# Fitting a helical minibinder to SdhE

The starting design was an 87-residue minibinder that rested its second and third helices against the FAD assembly factor SdhE from Dethiosulfatarculus sandiegensis. All structures and binding effects described here were computed, and none was measured.

Target sequence: MEKPLDKDETYRRRLIMAAHRRGFLEAELILGRFVDREIMNLSSEELADLERIMALEDLDLWEIICRRKKTPPDLNLELLEKIRGMLPAPPVSG

Starting binder sequence: MDDIVREMERFVRSIFRSGSGSPENYEEARDRLRENFIYYERKILRRAGGGNFSAEDRRELDAFEDVYLYWIEYLSYKIEEARRRQQ

Predicted starting complex, target first:
């Protein structure tokens, strides 16, 4: 039996799985990148904030990330900006 | 692999060379780009298919995802821009 060293470990695993199993490709890719790179850096409070962002419907989330839809006022805007940072820089014109 | 990324970029550039700025043409391009991405993603994953997804496979997929995400977001912007011009 493993000792629980971090009560958030199971929670992180669920959020990682949820990010990678969405029905909207763009949201899956961006959230998947975010959780793969950053979830170990999030506090317990930030994990709950991430779950609230992930609770949005996929198209709404994509439109909010792209700034085409207004961000609901109850979302953590700093965390949303970090998620937006998973979008790539423009490709080099060749 | 670089070849897959280059194929996707060549496809996107051919869409813009066709010259139409209508929302419908950008929507068609977006849908075809999604189909292209899914096709190549599956090829990468099948090639890795011994259960050992290597760091090199991850980097290749990341590069491919970068190209896709950039162009799909750009096309989404162009669709919105084109719809506004028609109003």
């Amino acid at each position: 039996m493993e000792k629980p060293l971090d009560k958030d470990e199971t929670y992180r695993r669920r959020l990682i799985m949820a990010a990678h199993r969405r029905g909207f490709l763009e949201a899956e890719l961006i959230l998947g990148r975010f959780v793969d790179r950053e979830i170990m850096n999030l506090s317990s409070e930030e994990l709950a904030d991430l779950e609230r962002i992930m609770a949005l419907e996929d198209l709404d989330l994509w439109e909010i990330i792209c700034r085409r839809k207004k961000t609901p006022p109850d979302l953590n805007l700093e965390l949303l900006e970090k998620i937006r940072g998973m979008l790539p820089a423009p490709p080099v014109s060749g | 692999m670089d070849d897959i990324v280059r194929e996707m970029e060549r496809f996107v550039r051919s869409i813009f060379r066709s010259g139409s700025g209508s929302p419908e043409n950008y929507e068609e391009a977006r849908d075809r780009l999604r189909e292209n991405f899914i096709y190549y993603e599956r090829k990468i994953l099948r090639r890795a298919g011994g259960g050992n997804f290597s760091a090199e496979d991850r980097r290749e997929l990341d590069a491919f995802e970068d190209v896709y995400l950039y162009w799909i977001e750009y096309l989404s912007y162009k669709i919105e821009e084109a719809r506004r011009r028609q109003q």

At the centre, binder F37, Y68 and L69 covered a patch formed by target L25, L29 and I30. Salt bridges flanked it, joining binder R34 to target E26 and binder E65 and D66 to target R33. Further along helix 3, binder Y70 met the target's P90 and P91, while binder I72 and E73 reached its W62. Each round was compared with the incumbent, the best design up to that point.

## The central patch and its charged border

Round 1 combined R34→A, F37→M, E65→M and Y77→H, and the variant was predicted to bind worse. It could not be placed reliably, so its contacts were unknown. Removing the side chains that paired with target E26 and R33 may have contributed, as may losing the ring over target L25 and L29.

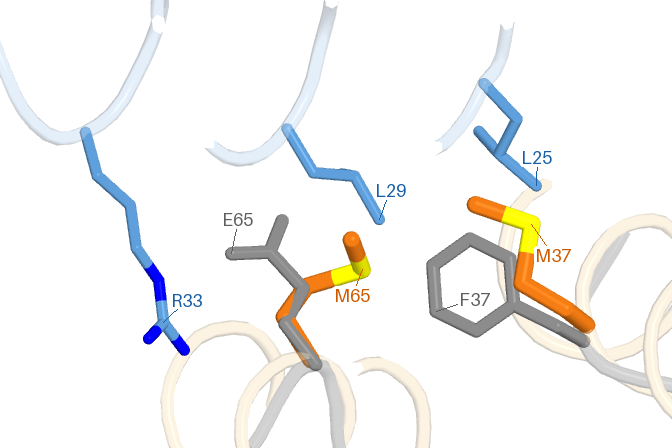
Binder E65→M and F37→M are laid onto the earlier design's pose near target L25, L29 and R33, with old side chains gray, new ones orange and target residues blue. Dashes in these pictures mark polar contacts in a single prediction; a bond that most other predictions lack is treated as absent in the text.

In round 2, R13→K and D62→E left predicted binding about the same. Binder position 13 made no lasting contact in either form. At position 62, a backbone hydrogen bond with target R33 gave way to a salt bridge with target R37, apparently an even exchange. The starting design remained the incumbent.

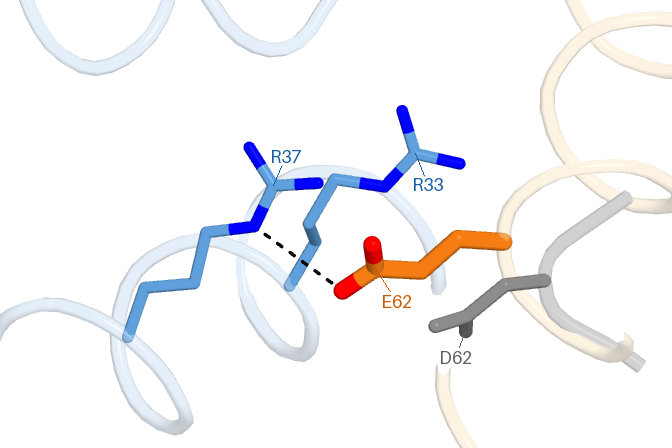
Binder D62→E is shown with target R33 and R37.

Round 3 introduced D62→R, I72→L, Y77→K and E80→L, a set computed to be unfavorable. No dependable pose emerged. An arginine near target R33 and R37 could have been repelled, and leucine might have fitted differently against target E26 and W62, but neither effect was isolated.

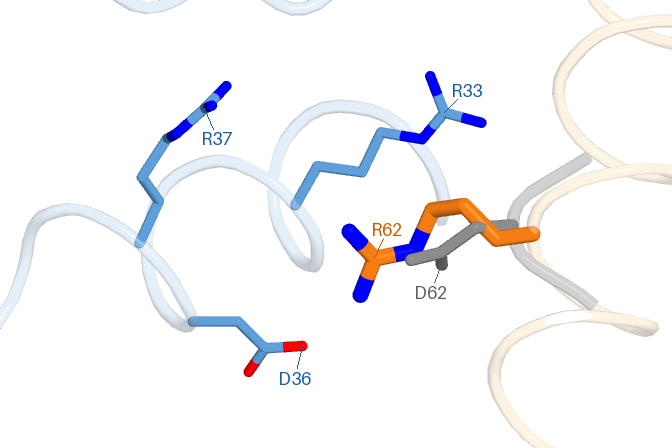
Binder D62→R appears beside target R33, D36 and R37.

## Helix 3 and the surface around target W62

The single edit of round 4, E73→I, was expected to help. Glutamate had lain against target W62 and C66, whereas isoleucine touched target W62 and L87, and binder Y77 gained a hydrogen bond to the backbone of target C66. This largely nonpolar surface probably suited a hydrocarbon better than a carboxylate, which is costly to withdraw from water. The edit was carried forward.

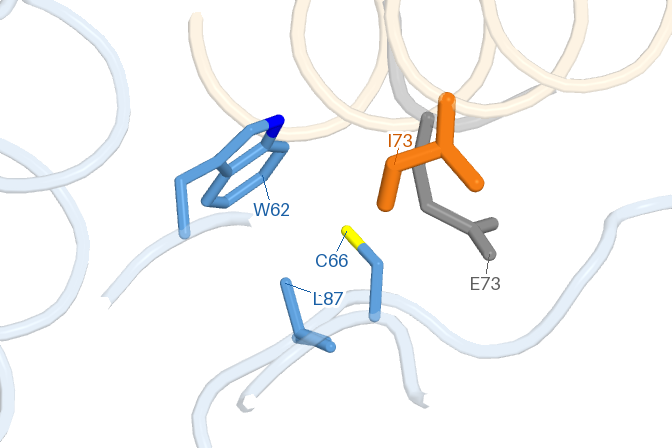
Binder E73→I is drawn with target W62, C66 and L87.

With E65→P, D66→K, I73→M and Y77→S, the design of round 5 was far less likely to bind, by the model. Its placement was uncertain. The edits removed the acids paired with target R33, put a like charge in place of one, and introduced a proline that may have disrupted helix 3. None was retained.

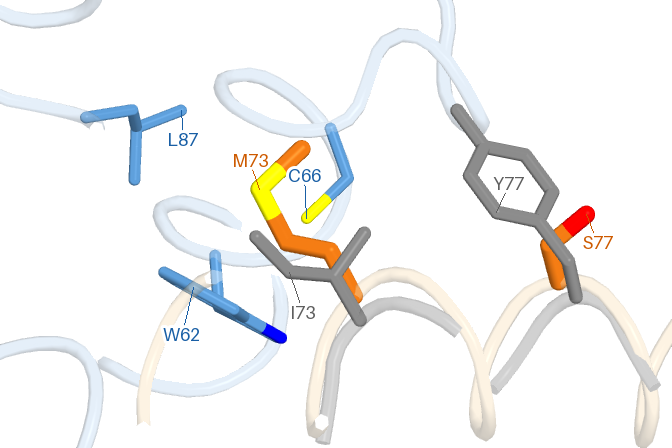
Binder I73→M and Y77→S are shown near target W62, C66 and L87.

Round 6 tried R34→I, E65→R, L69→F and I72→L, giving a variant predicted to bind far worse. With no trustworthy complex to inspect, the cause could only be inferred. The salt bridges from binder R34 to target E26 and binder E65 to target R33 were no longer possible, and a bulkier residue replaced the leucine against target L29 and P88.

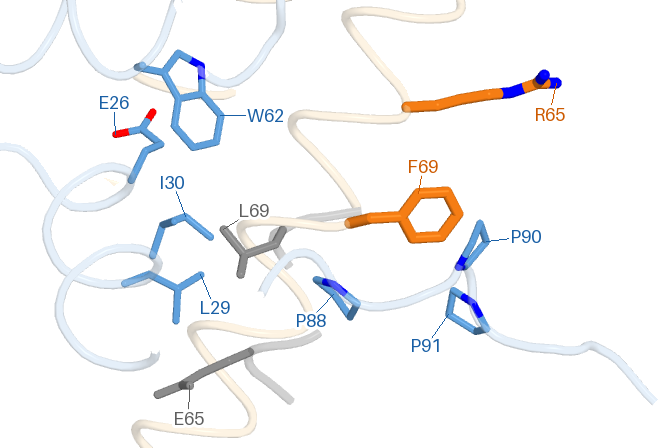
Binder L69→F and E65→R appear with target residues including E26, L29, W62 and P88.

Together, E9→L, E28→R, E41→R and Y77→D were computed to be favorable in round 7. Binder position 77 exchanged its hydrogen bond to the target C66 backbone for a salt bridge with target R68. Binder R41 only grazed target L29, and binder positions 9 and 28 had no persistent partner. The new charge pair was a plausible contributor, though untested alone. All four edits entered the incumbent.

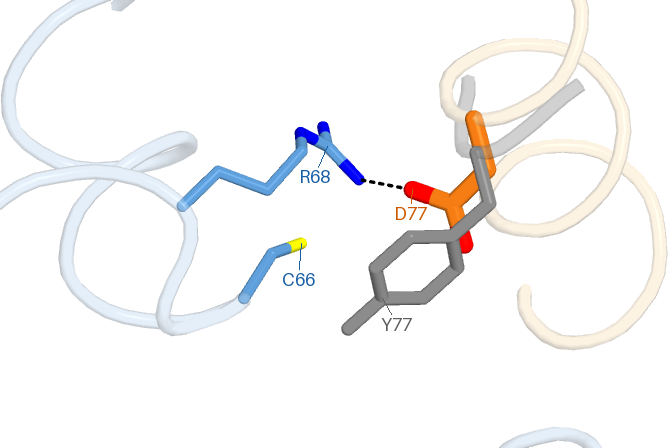
Binder Y77→D is shown with target C66 and R68.

## Target L25 and the proline-rich loop

Round 8 made only R34→L, which was expected to hurt. The salt bridge to target E26 disappeared, leucine scarcely reached target L25, and binder I38 lost its own contact with that residue. A purely nonpolar side chain seemed a poor match for this site beside a target acid, and arginine stayed.

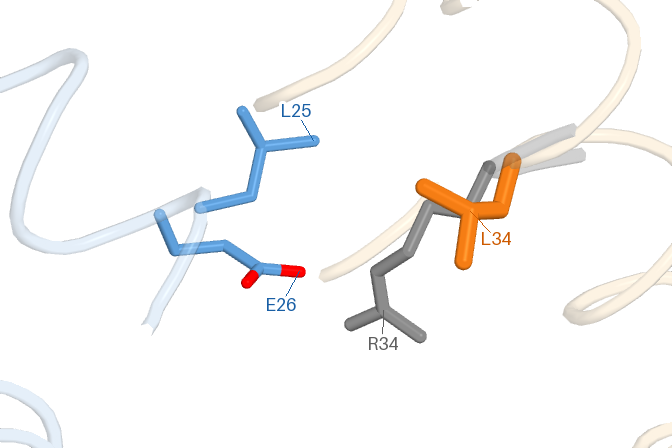
Binder R34→L is drawn beside target L25 and E26.

In round 9, R34→A, F37→M, L69→F and Y70→F made the design much less likely to bind, by the model. No reliable arrangement was found. Alanine could not pair with target E26, while the other edits altered side chains that had covered target L25, L29, I30 and the loop from P88 to P91. Their separate effects could not be resolved.

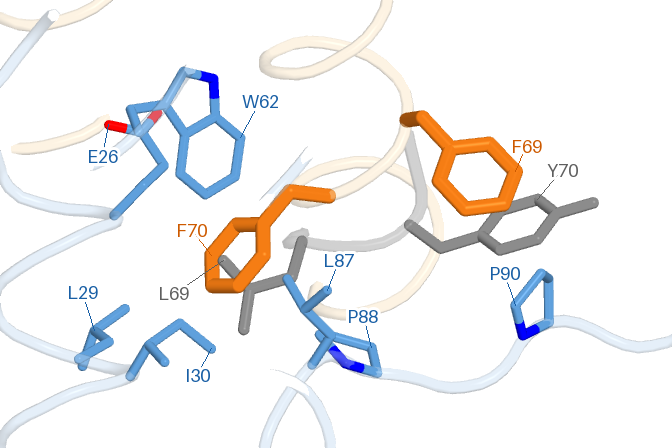
Binder Y70→F and L69→F are shown among target residues including L29, I30, P88 and P90.

Round 10 brought R34→K, F37→H, I38→N and L69→F, and the result was computed to be strongly unfavorable. The pose was again unresolved. Although lysine preserved the positive charge, histidine and asparagine put polar groups where binder F37 and I38 had covered target L25, possibly weakening the hydrophobic centre.

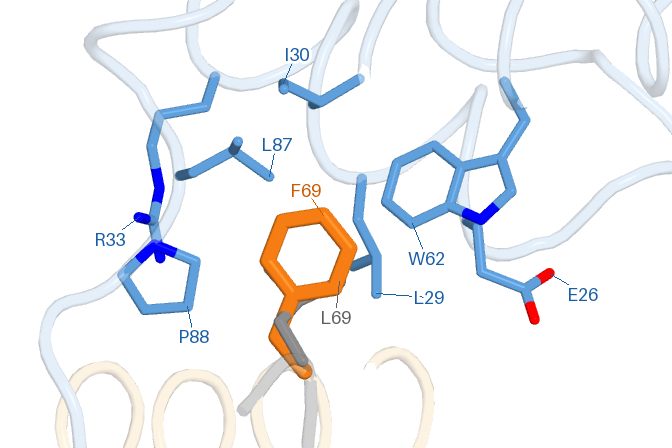
Binder L69→F appears with target residues including L29, I30, W62 and P88.

The variant of round 11, carrying I38→L, E65→I, Y70→W and S76→T, was predicted to bind better. Binder L38 kept the contact with target L25, and binder I65 stayed on target L29 while giving up the salt bridge to target R33. Binder W70 lay against target P90 and P91, and binder T76 leaned on target R68 where serine had formed a hydrogen bond.

Elsewhere, binder R41 gained a salt bridge with target E28 and binder I73 a backbone hydrogen bond with target R68, although binder L69 lost touch with target I30. Aromatic faces pack well against proline rings, and isoleucine suits a neighbouring leucine, but no single edit could be credited. All four were kept.

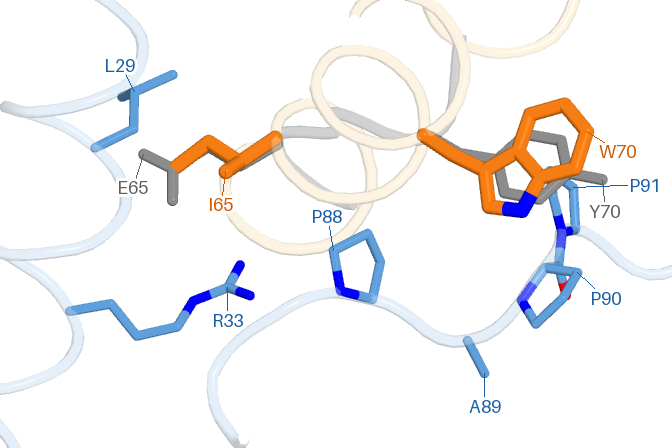
Binder Y70→W and E65→I are shown with target L29, R33 and P88 through P91.

## The target's arginines and the surface between them

Round 12 tested D77→E and brought no appreciable change in predicted binding. The longer acid lost the salt bridge with target R68, and binder I73 lost its backbone hydrogen bond to the same residue. These peripheral interactions therefore seemed dispensable, which cautioned against crediting round 7 to that salt bridge alone. Binder D77 stayed.

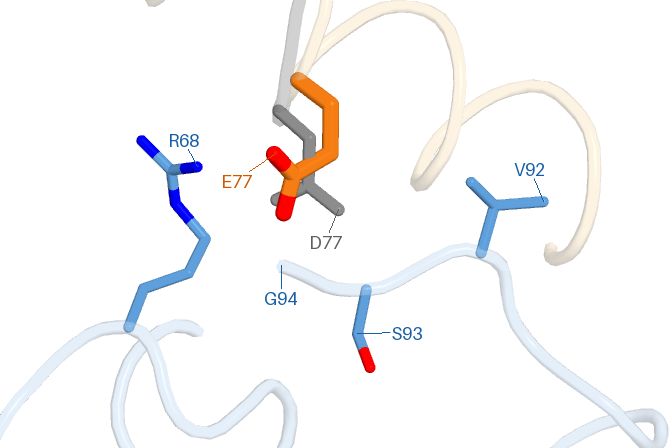
Binder D77→E is drawn with target R68, V92, S93 and G94.

D66→H, the edit of round 13, was computed to be unfavorable. Histidine still touched target P88 but lost the salt bridge to target R33, and binder D62 lost its backbone hydrogen bond to that arginine. New contacts from binder W70 to target P88 and binder E80 to target R68 apparently did not compensate. Charge pairing thus seemed more valuable at position 66 than at 77.

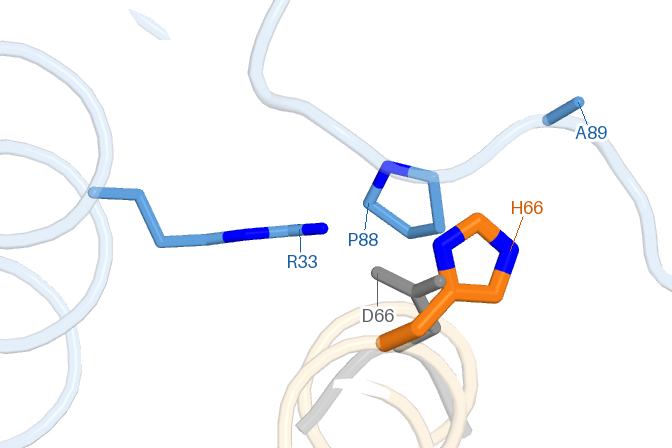
Binder D66→H appears beside target R33, P88 and A89.

Round 14 joined F37→M, D66→H, L69→F and W70→V, which were expected to hurt greatly. Binder M37 kept target L25 but lost L29, and binder H66 again lacked the bridge to target R33. Binder V70 touched target P88 in place of P90 and P91, and the backbone hydrogen bonds of binder D62 and I73 vanished. Binder F69 lost target E26 but added I30 and L87, so wider packing at one position was no guarantee of a better design.

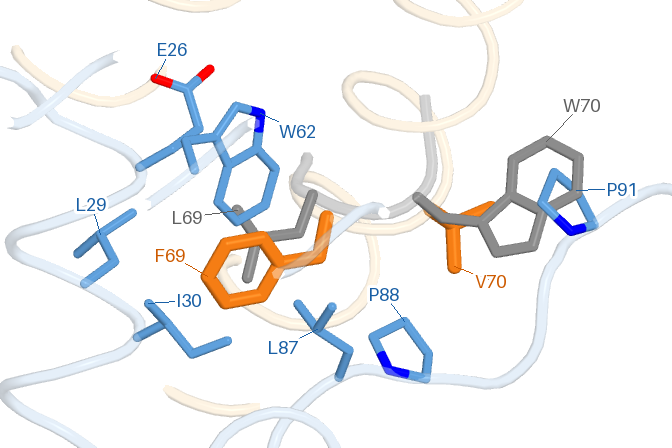
Binder L69→F and W70→V are shown among target residues including I30, L87, P88 and P91.

After R34→Q in round 15, the design was about as likely to bind, by the model. Glutamine gave up the salt bridge with target E26 and settled against target L25. Set beside the leucine of round 8, albeit in an earlier incumbent, this suggested that a long polar side chain could serve without a charge. The edit was not adopted.

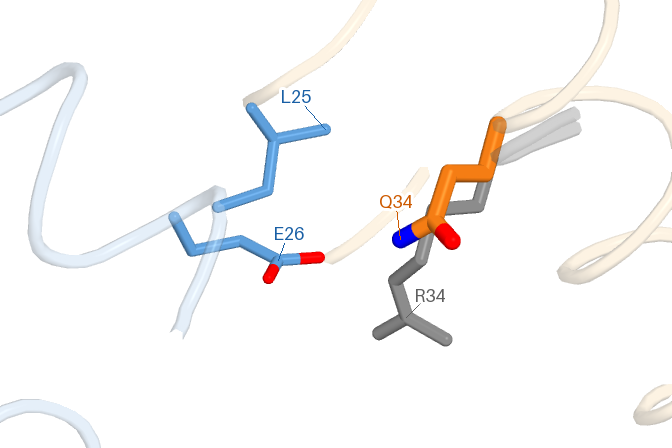
Binder R34→Q is drawn with target L25 and E26.

Round 16 paired R41→K with L69→A, and the variant was predicted to bind much worse. It yielded no credible pose. Binder L69 had spanned target E26, L29, W62 and P88, so alanine probably left a central hollow. Lysine could in principle still have paired with target E28, but its share in the outcome was unknown.

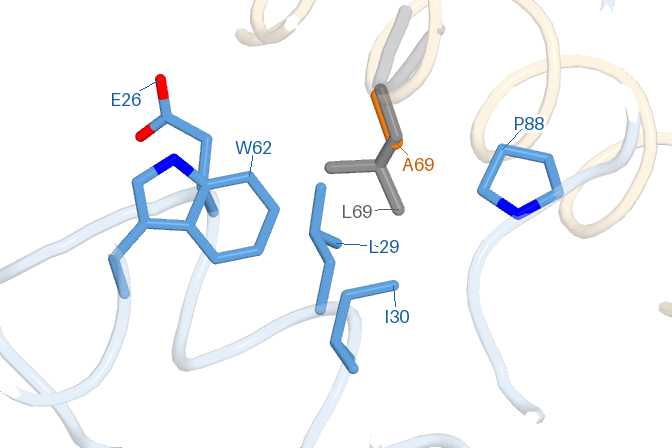
Binder L69→A is shown with target E26, L29, I30, W62 and P88.

## The length of helix 3

In round 17, E80→D was computed to be roughly neutral. Glutamate had sat near the like charge of target E63, while aspartate only brushed target R68. Any relief of repulsion was apparently too small to matter, and the incumbent stood.

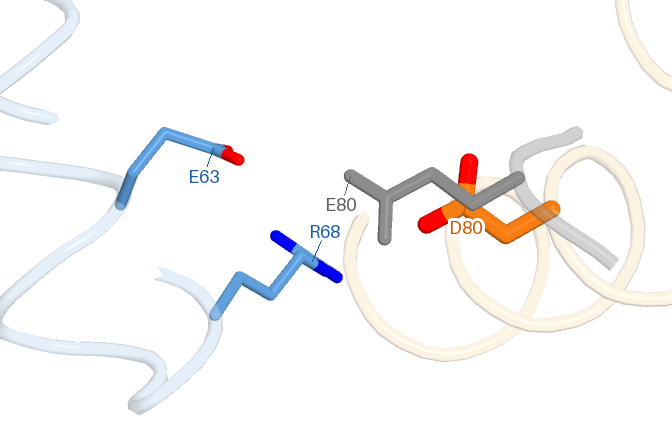
Binder E80→D appears with target E63 and R68.

Round 18 applied F37→L, Y68→L, L69→Y and I73→D, leaving the design far less likely to bind, by the model. Its contacts could not be assigned. The edits removed aromatic rings from target L25 and L29, along with the tyrosine that had hydrogen-bonded to target E26. They also enlarged the central residue and returned an acid to the site beside target W62. Any of these could have contributed.

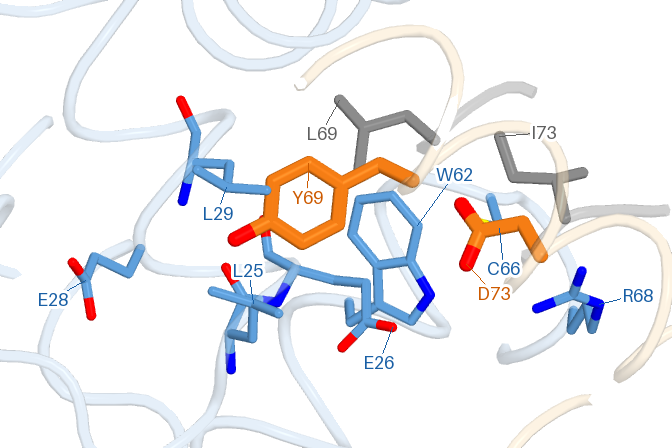
Binder L69→Y and I73→D are laid onto the earlier design's pose near target residues including E26, L29, W62 and C66.

A63→G and F64→L, made together in round 19, were expected to help. Neither binder position touched the target consistently before or after, although binder W70 gained a contact with target P88. A small shift of helix 3 was conceivable, but the contacts did not establish a cause. Both edits were carried forward.

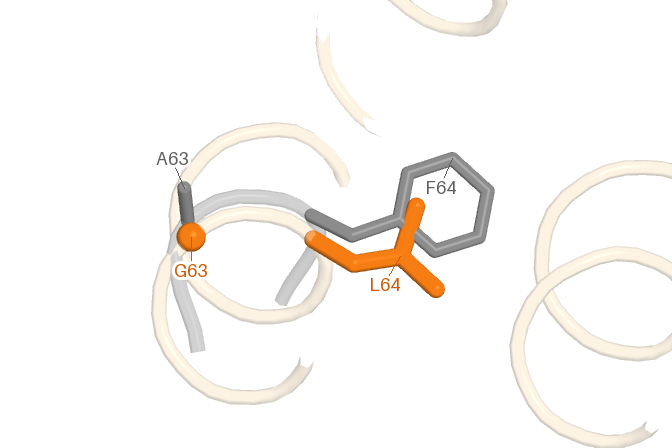
Binder A63→G and F64→L are shown, with no target residue near enough to be drawn.

## The interface as a whole

The design from round 19 was the best overall, with a confidently modelled interface, and was predicted to bind far better than the start. It carried E9→L, E28→R, I38→L, E41→R, A63→G, F64→L, E65→I, Y70→W, E73→I, S76→T and Y77→D.

Final binder sequence: MDDIVREMLRFVRSIFRSGSGSPENYERARDRLRENFLYYRRKILRRAGGGNFSAEDRRELDGLIDVYLWWIIYLTDKIEEARRRQQ

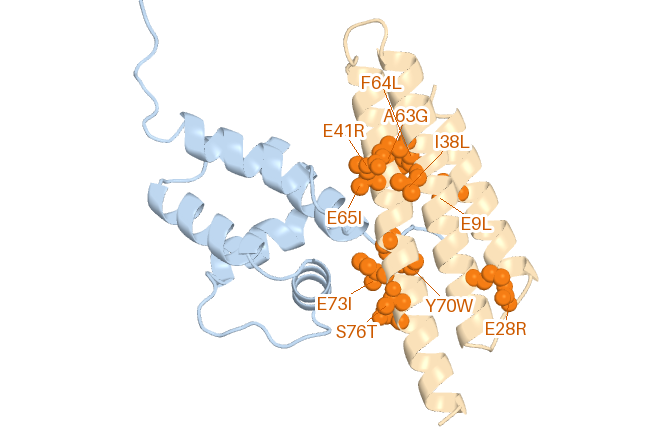
The whole final complex is shown with the target pale blue, the binder pale orange and side chains that differ from the start as orange spheres.

The predictions favored a hydrophobic centre, with binder F37, L38, I65 and Y68 over the target's L25 and L29, a leucine at binder position 69, and a large aromatic at 70 against the target's prolines. These preferences were inferred from contacts and combined edits. Single edits gave firmer support for isoleucine over glutamate at binder position 73, beside target W62, and for an acid at 66, facing target R33. Binder position 34 accepted arginine or glutamine, while 62, 77 and 80 tolerated either acid.

The predictions argued against leucine at binder position 34 and histidine at 66. Every variant that replaced binder F37 or L69 was also predicted to bind worse, though always alongside other edits. By the model, this target was best served by keeping the shape of the nonpolar centre and the acid beside its R33, while the rim allowed more freedom.